# Reading mutations in a nanobody against a BolA/IbaG protein

The starting design is a nanobody (VHH) modelled against a largely helical face of its target, a BolA/IbaG family iron-sulfur metabolism protein from Sphingomonadales.

Starting nanobody: EVQLVESGGGVVQPGGSLRLSCAASGFTIRTYVLYWYRQAAGIERELIASINDKGETHYVDSVKGRFTISRDNSENTMYLQMNSLRAEDTGLYYCASRDLSVDGPERPRRYWGQGTLVTVSS

Target: MTVAQEMETLLKGAFAPSKLEIINDSAKHSGHSGDDGSGESHFTIVIESEHFSGVSRLNRQRKINGALGDIPGQRVHALAIKASAPDE

Predicted starting complex, target first:
């Protein structure tokens, strides 16, 4: 199971998102600081869920990082999060 | 003391059924996301099913349609109904939990059980 597949499963379980895209940005950072050569170092998560309705941007990031456990900062060097609620 | 205890594992023939239970103590499960993982010999633990605090479920493809996760907040217990069991379902089954509520900790700890063994063999 790739890191992207693992993140997808965790986020689907926690938030039942209406939209989820996990974009591997690692190739854009090949040979730069934080590149471990794995091809799984940099990701962008685009996620839409009713669980984020009425939730601040900071708390959305906290919820997402919580669901991902040790993956941010341990297995993934950089993670960009674009979290929205439906009808935003 | 926080504790998760799995039960219901055993030996069963292919095509058979088992129901696993995960009883929680030291916390109430109502605001938690609950998980079932399994671990076959020589393989890392695999998340197979989850149920969040709103009762929304997710399954990996290998178990979808055969396994059903459920929760009973009044009994502080989660369940995994496993039908149409296959040899490849053999492994140690773990429950796990995380509090992702708005009132929960900023970095919620994942609690784990000790596991219950499921053996599917003819």
């Amino acid at each position: 199971m790739t890191v992207a597949q693992e993140m997808e499963t965790l986020l689907k379980g926690a938030f039942a998102p209406s939209k989820l895209e996990i974009i591997n940005d690692s190739a854009k950072h090949s040979g730069h600081s934080g590149d471990d050569g794995s091809g799984e170092s940099h990701f962008t998560i685009v996620i839409e869920s009713e669980h984020f309705s009425g939730v601040s941007r900071l708390n959305r990031q906290r919820k997402i990082n919580g669901a991902l456990g040790d993956i941010p900062g341990q297995r993934v060097h950089a993670l960009a999060i674009k979290a929205s609620a439906p009808d935003e | 003391e926080v504790q998760l205890v799995e039960s219901g594992g055993g030996v069963v023939q292919p095509g058979g059924s088992l129901r696993l239970s995960c009883a929680a103590s030291g916390f109430t499960i109502r605001t938690y996301v609950l998980y079932w993982y399994r671990q076959a010999a020589g393989i890392e633990r695999e998340l197979i099913a989850s149920i969040n605090d709103k009762g929304e479920t997710h399954y990996v493809d290998s178990v979808k349609g055969r396994f059903t996760i459920s929760r009973d907040n009044s009994e502080n217990t989660m369940y995994l109904q496993m039908n149409s069991l296959r040899a490849e379902d053999t492994g140690l089954y773990y429950c796990a939990s995380r509090d992702l509520s708005v009132d929960g900790p900023e970095r919620p700890r994942r609690y784990w059980g000790q596991g219950t063994l499921v053996t599917v063999s003819s």

All structures and outcomes here are computed predictions that no measurement has verified. Numbering runs sequentially along each chain rather than following an antibody scheme, and residues belong to the nanobody unless marked as the target's.

Framework L47 rests on target T9 and L10, and V33 of CDR1 on target A14. In CDR2, N52 hydrogen-bonds to the backbone of target A14, K54 and E56 meet target H51, and H58 lies against target T9 and K12. CDR3 reaches the helix bearing target R62, K63, G66 and A67.

Each trial mutates the baseline, meaning the best design so far, and is compared with it.

## Trial 1

Q: What follows when E56D in CDR2 and E106D in CDR3 shorten two acidic side chains?

A: The design ranks worse, and the baseline stands. Position 56 still touches target A16 but loses its hydrogen bond to target H51, while position 106 loses its salt bridge to target R62. The charges are unchanged, so shorter reach is a plausible cause, at either site or both.

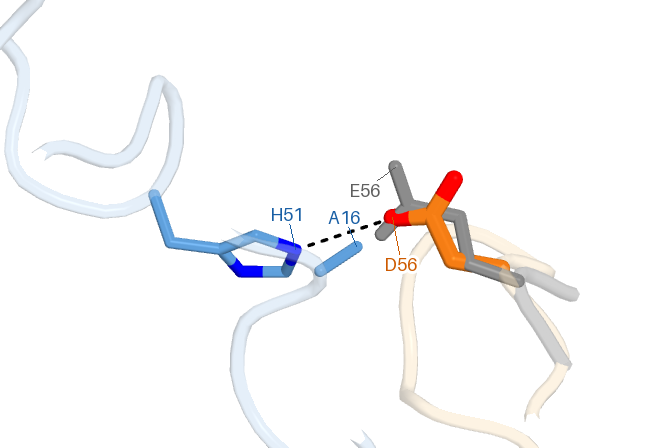
E56D beside target A16 and H51, with the old side chain gray, the new one orange and target residues blue. In every panel, a dashed line is a polar contact in that particular model; only those that persist from model to model count as bonds in the text.

## Trial 2

Q: How does D53E, which lengthens an acidic side chain in CDR2, fare?

A: It is predicted to be helpful and enters the baseline. Both aspartate and glutamate only graze target H51, and elsewhere E106 loses its salt bridge to target R62. The contacts do not explain the gain.

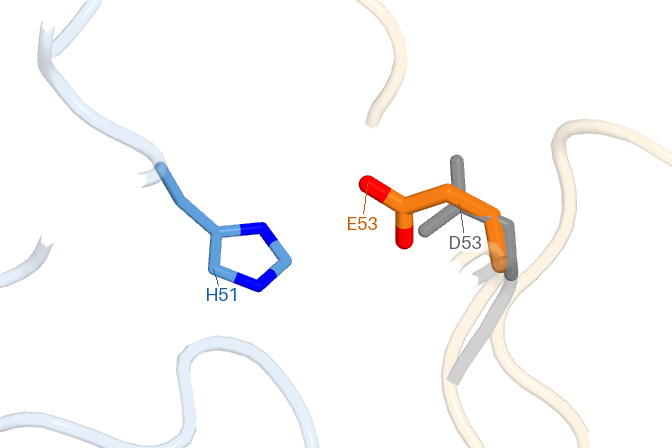
D53E shown with target H51.

## Trial 3

Q: What is the effect of pairing L100K with E106D in CDR3?

A: The pair is predicted to be very damaging and is dropped. In the baseline, L100 lies against target G66 and A67 and makes a backbone hydrogen bond to target K63, while E106 hardly reaches target R62. The mutant cannot be placed reliably, so its contacts are unknown. A positive charge may be unwelcome on this nonpolar patch near target K63, although L100K is not tested alone.

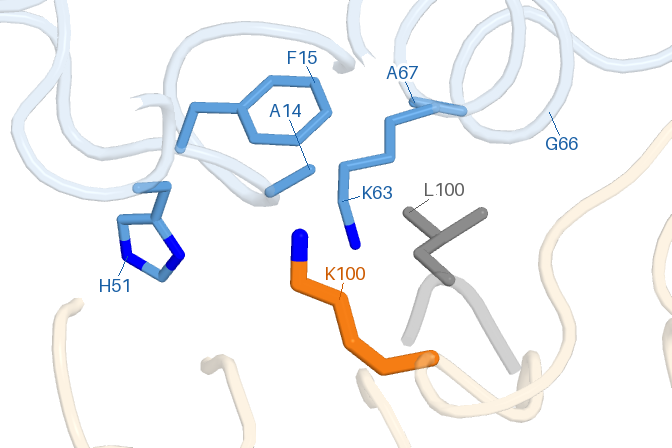
L100K among target A14, F15, H51, K63, G66 and A67.

## Trial 4

Q: How does CDR3 respond to R98I and V102T?

A: The design ranks better, and both mutations carry forward. R98 hydrogen-bonds to the backbone of target G66, whereas I98 rests against that residue. At position 102, valine's packing against target K63 gives way to a backbone hydrogen bond.

Nearby, D103 gains a salt bridge to target K63, D103 and G104 both engage target N59, and P108 leaves target G66. The loop seems to settle more favorably on the helix, though neither mutation can take sole credit.

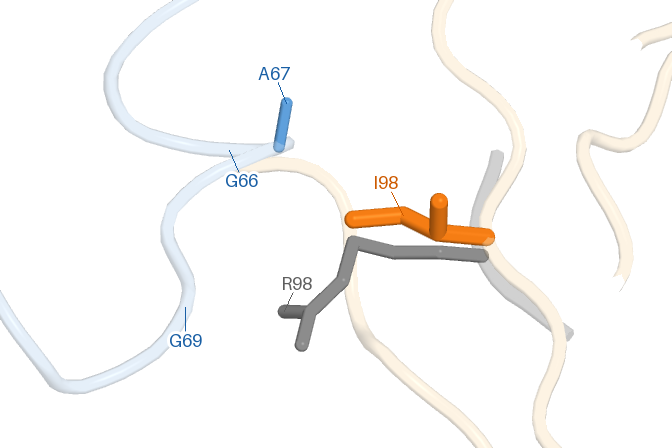
R98I next to target G66, A67 and G69.

## Trial 5

Q: What happens when S50R puts arginine in CDR2?

A: The design ranks far worse, so serine stays. S50 sits against target G13, and the arginine variant has no dependable modelled placement. Glycine lets a partner come very close to the helix backbone, which probably leaves little room for a long side chain.

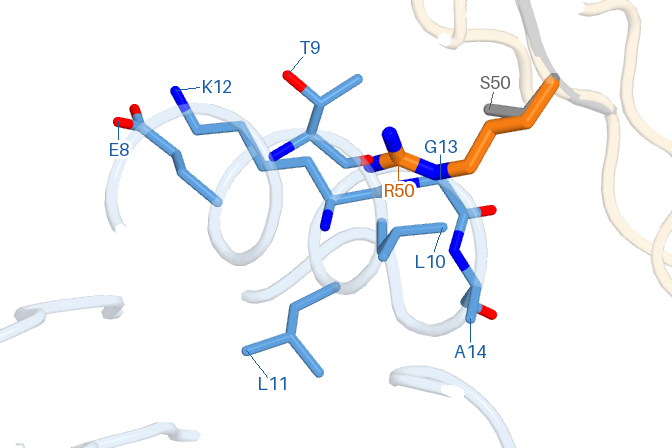
S50R laid onto the earlier design's pose, with target residues E8 through A14.

## Trial 6

Q: Where does I98S, a change to a small polar residue in CDR3, rank?

A: It ranks far worse and is discarded. I98 touches target G66, but serine keeps no consistent contact with the target. This single mutation suggests that position 98 needs enough bulk to meet the helix or support the loop.

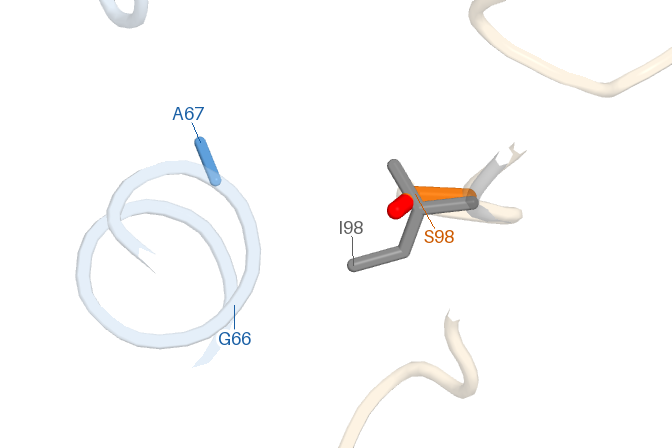
I98S with target G66 and A67.

## Trial 7

Q: What do S101Y and R110H do by bringing two rings into CDR3?

A: They are predicted to be very harmful, and neither is kept. Position 101 only brushes target K63 before and after. The hydrogen bond from position 110 moves from the backbone of target A67 to that of target G66.

T102 and D103 lose their links to target K63, while Y35 gains contact with target L10 and P108 with target G66. The interface appears to shift, and either mutation could be responsible.

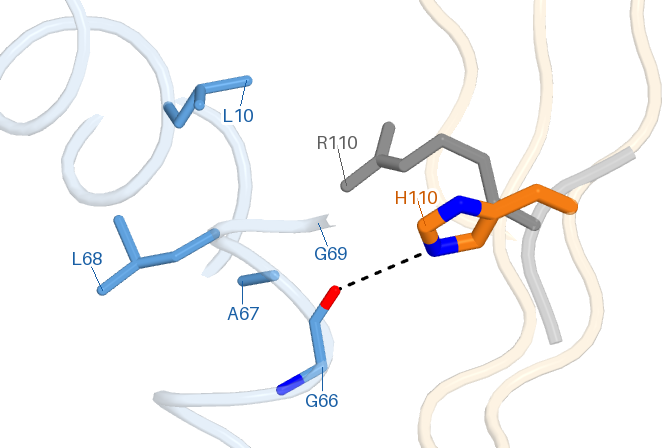
R110H near target L10 and the target stretch G66 to G69.

## Trial 8

Q: How do the CDR3 mutations G104S and R110Q compare with the baseline?

A: They are predicted to be tolerated, ranking about the same, and the baseline is unchanged. G104's backbone hydrogen bonds to target N59 and R62 disappear, as does R110's bond to the backbone of target A67. Neither replacement makes a lasting contact, and T102 and D103 lose their bonds to target K63. The contacts leave the even result unexplained, but it suggests these polar links are not essential.

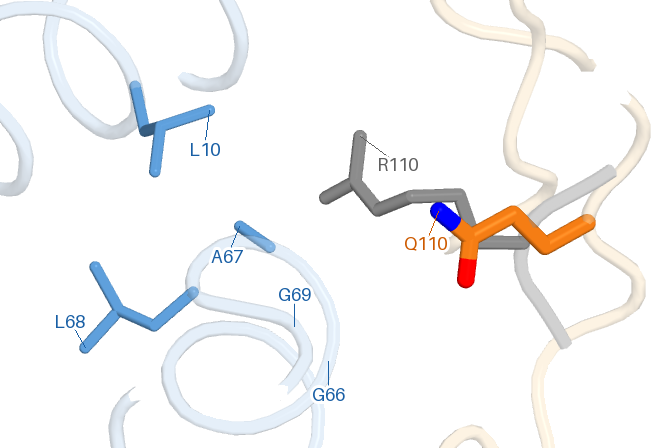
R110Q alongside target L10, G66, A67, L68 and G69.

## Trial 9

Q: What comes of trimming a CDR1 side chain with V33A?

A: The mutation is predicted to be highly damaging, so valine remains. Alanine still touches target A14, which L100 now also reaches. However, N52 and E56 lose their hydrogen bonds to target A14 and H51 respectively, and H58 leaves target T9. Valine's branched side chain may set the spacing that keeps CDR2 seated.

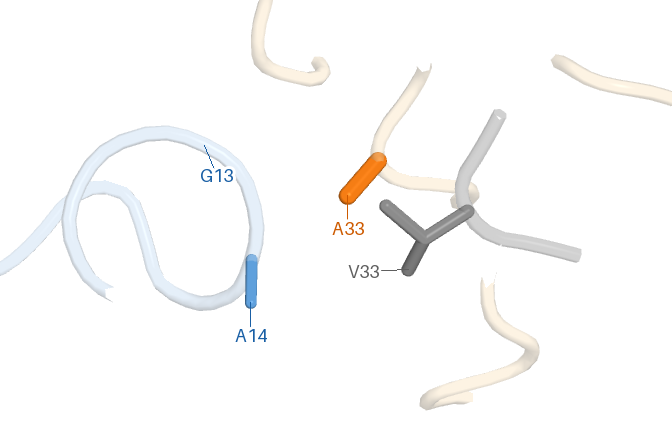
V33A beside target G13 and A14.

## Trial 10

Q: How does the design fare with H58Q in CDR2 and G104D in CDR3?

A: It ranks worse and is set aside. Position 58 slides from target T9 and K12 to target K12 and G13. D104 merely grazes target R62, without glycine's backbone bonds, and T102 and D103 lose their links to target K63. Similar CDR3 losses are harmless in trial 8, so the missing histidine ring or the added charge may matter more.

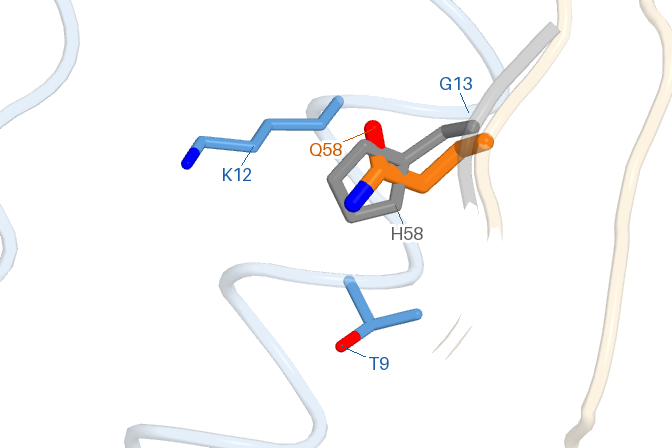
H58Q with target T9, K12 and G13.

## Trial 11

Q: What results from V33Y in CDR1 together with D103Q in CDR3?

A: The combination ranks far worse, leaving the baseline in place. Tyrosine keeps valine's contact with target A14 and adds hydrogen bonds to that residue's backbone and to target H51. Q103 stays against target N59 and bonds to it, but the salt bridge to target K63 goes, along with T102's bond there.

Extra hydrogen bonds evidently do not guarantee a better design. Tyrosine may be too bulky here, though its effect cannot be separated from that of D103Q.

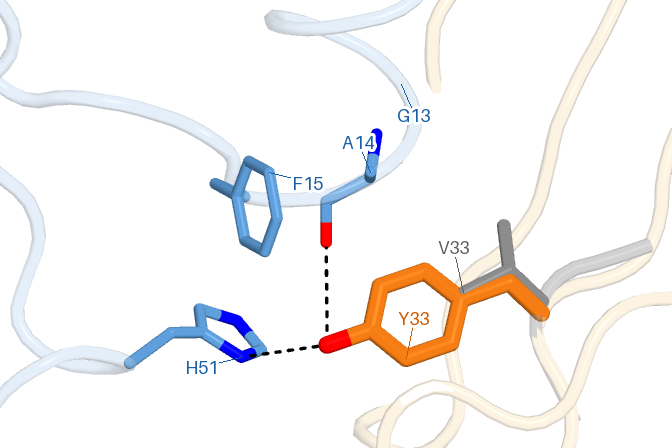
V33Y among target G13, A14, F15 and H51.

## Trial 12

Q: What if S50R in CDR2 is combined with R110W in CDR3?

A: The pair is predicted to be very harmful and is not adopted. The baseline has S50 against target G13 and R110 bonded to the backbone of target A67, while the mutant's position is too uncertain to assign contacts. S50R alone has the same effect in trial 5, so little can be learned about tryptophan.

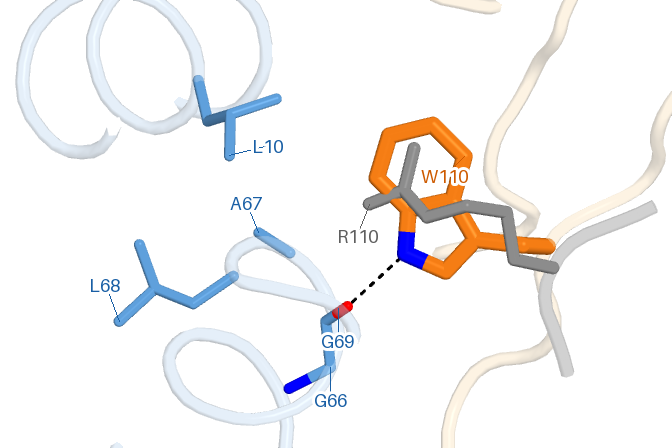
R110W shown with target L10 and target G66 through G69.

## Trial 13

Q: What is predicted for I98V and L100D in CDR3?

A: They are predicted to be strongly damaging, and both are dropped. Valine preserves the contact with target G66. Aspartate keeps the backbone bond to target K63 and adds a salt bridge, but gives up leucine's packing against target F15, G66 and A67. T102 and D103 also lose their bonds to target K63. A salt bridge seems a poor substitute for nonpolar coverage, although I98V may share the cost.

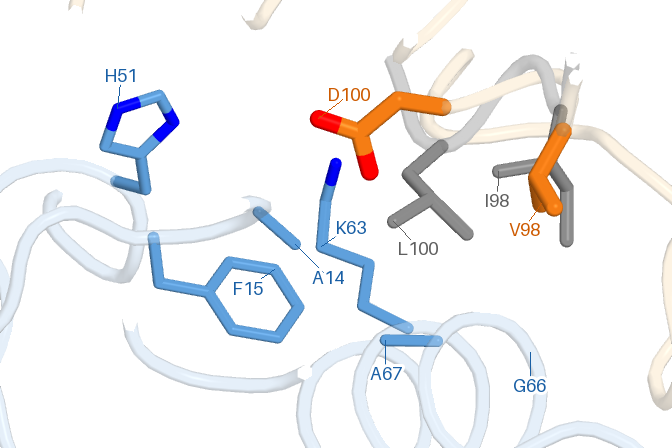
L100D and I98V with target A14, F15, H51, K63, G66 and A67.

## Trial 14

Q: How do two tyrosines, S50Y in CDR2 and R107Y in CDR3, affect the ranking?

A: The design ranks far worse, and the baseline holds. Y50 spreads beyond target G13 onto target T9 and K12. Position 107 trades a hydrogen bond to the backbone of target G69 for contact with target R62 and N65.

L100 and P108 gain contacts, but N52 loses its bond to target A14, K54 leaves target H51, and E56 leaves target A16. Bulk at position 50 may push CDR2 away, which would fit trial 5, though R107Y could contribute.

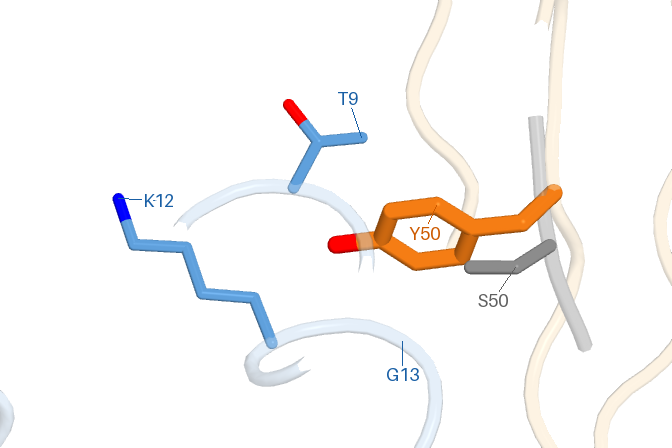
S50Y next to target T9, K12 and G13.

## Trial 15

Q: What happens when D103N and R110Q replace two CDR3 charges with amides?

A: The pair is predicted to be advantageous and joins the baseline. N103 stays against target N59 and meets target K63 with a hydrogen bond in place of the salt bridge. Q110 gives up arginine's bond to the backbone of target A67 and finds no stable partner. P105 gains contact with target R62 as G104 loses its bond there.

Neither charge appears necessary. R110Q also occurs in the neutral trial 8, but with a different partner, so the credit here stays with the pair.

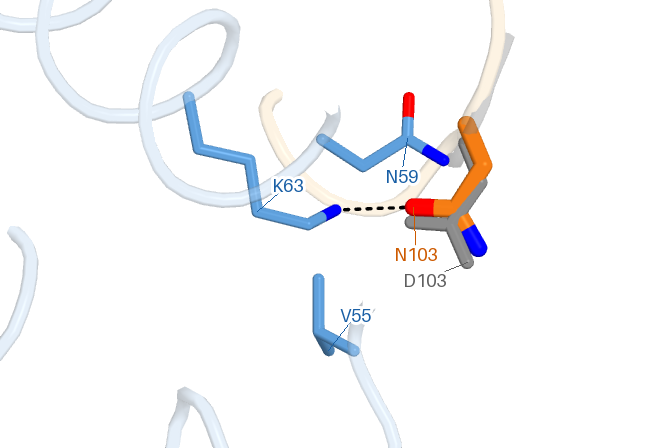
D103N beside target V55, N59 and K63.

## Trial 16

Q: Where does a design with E56R in CDR2 and L100I in CDR3 rank?

A: It ranks far worse and is not retained. R56 still touches target A16 but lacks glutamate's hydrogen bond to target H51. I100 lies against target A14, F15 and K63, losing leucine's backbone bond and its contacts with target G66 and A67.

N52 also loses its bond to target A14, K54 leaves target H51, and N103 leaves target N59. The charge reversal, isoleucine's branching close to the backbone, or both may unsettle the fit.

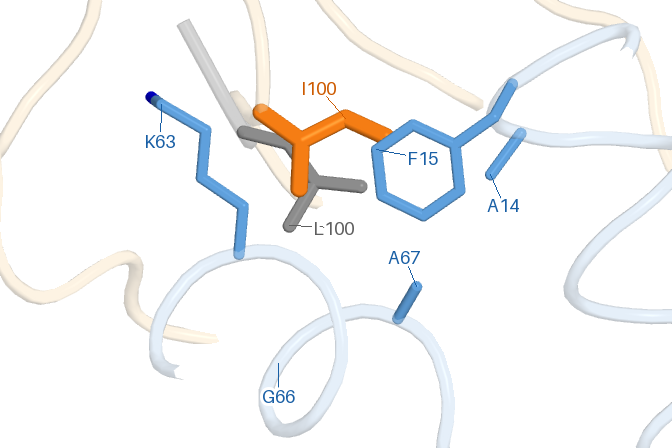
L100I among target A14, F15, K63, G66 and A67.

## Trial 17

Q: What do E53S and H58T do by placing small hydroxyl side chains in CDR2?

A: They are predicted to be very harmful, and neither carries forward. E53's faint contact with target H51 vanishes with serine. T58 keeps target K12 and bonds to the backbone of target G13, but loses target T9. Both replacements of H58 lose that contact, hinting that the ring matters, although neither is tested alone.

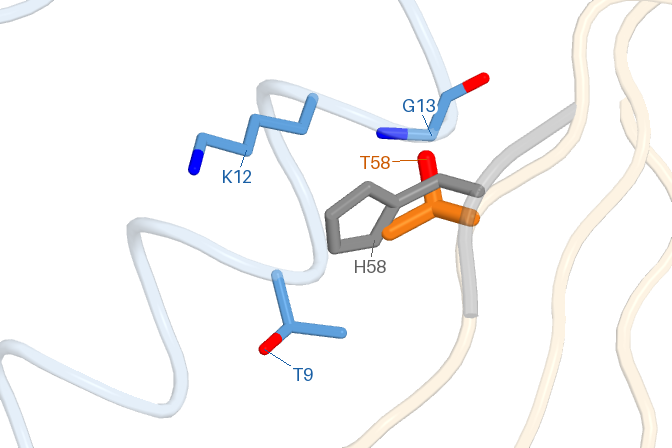
H58T alongside target T9, K12 and G13.

## The overall best design

The design from trial 15 is the best overall and ranks far better than the start. It carries D53E, R98I, V102T, D103N and R110Q, and its interface is predicted with confidence.

Final nanobody: EVQLVESGGGVVQPGGSLRLSCAASGFTIRTYVLYWYRQAAGIERELIASINEKGETHYVDSVKGRFTISRDNSENTMYLQMNSLRAEDTGLYYCASIDLSTNGPERPRQYWGQGTLVTVSS

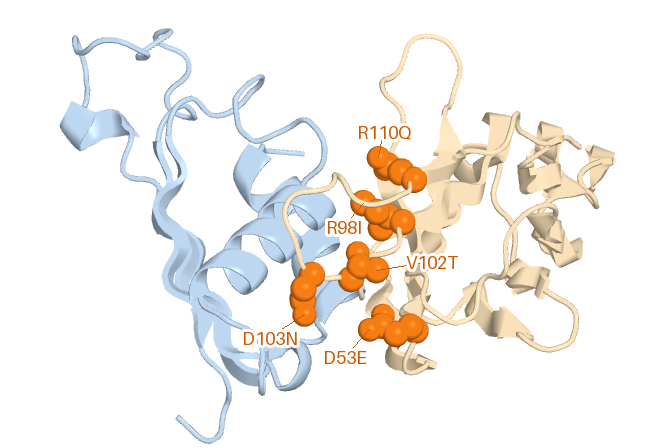
The whole final complex, with the target pale blue, the nanobody pale orange and side chains that differ from the start as orange spheres.

## What this target wants from a binder

Around target T9 to A16 and target H51, the predictions favor a close fit: medium-sized nonpolar V33, small S50 and probably the ring of H58. N52 and E56 supply hydrogen bonds, and L47 and K54 add packing. Glutamate is preferred to aspartate at position 53, for no evident contact reason. Framework E44 sits near the like charge of target E6, a possible liability left untested.

Along target N59 to A67, the predictions favor leucine at position 100, covering target F15, G66 and A67. Isoleucine at 98 is much preferred to serine, although it is not among the final design's main contacts. T102, N103 and G104 provide hydrogen bonds to target K63 and N59, and P105 rests on target R62. Neutral amides at 103 and 110 are favored as a pair.

The predictions argue against bulk at position 50 and against shrinking 33 to alanine or 98 to serine. Paired mutations add more tentative warnings against a large ring at 33, charge or altered branching at 100, and replacing E56 or H58. A new hydrogen bond or salt bridge is seldom predicted to pay off when it disturbs the surrounding fit.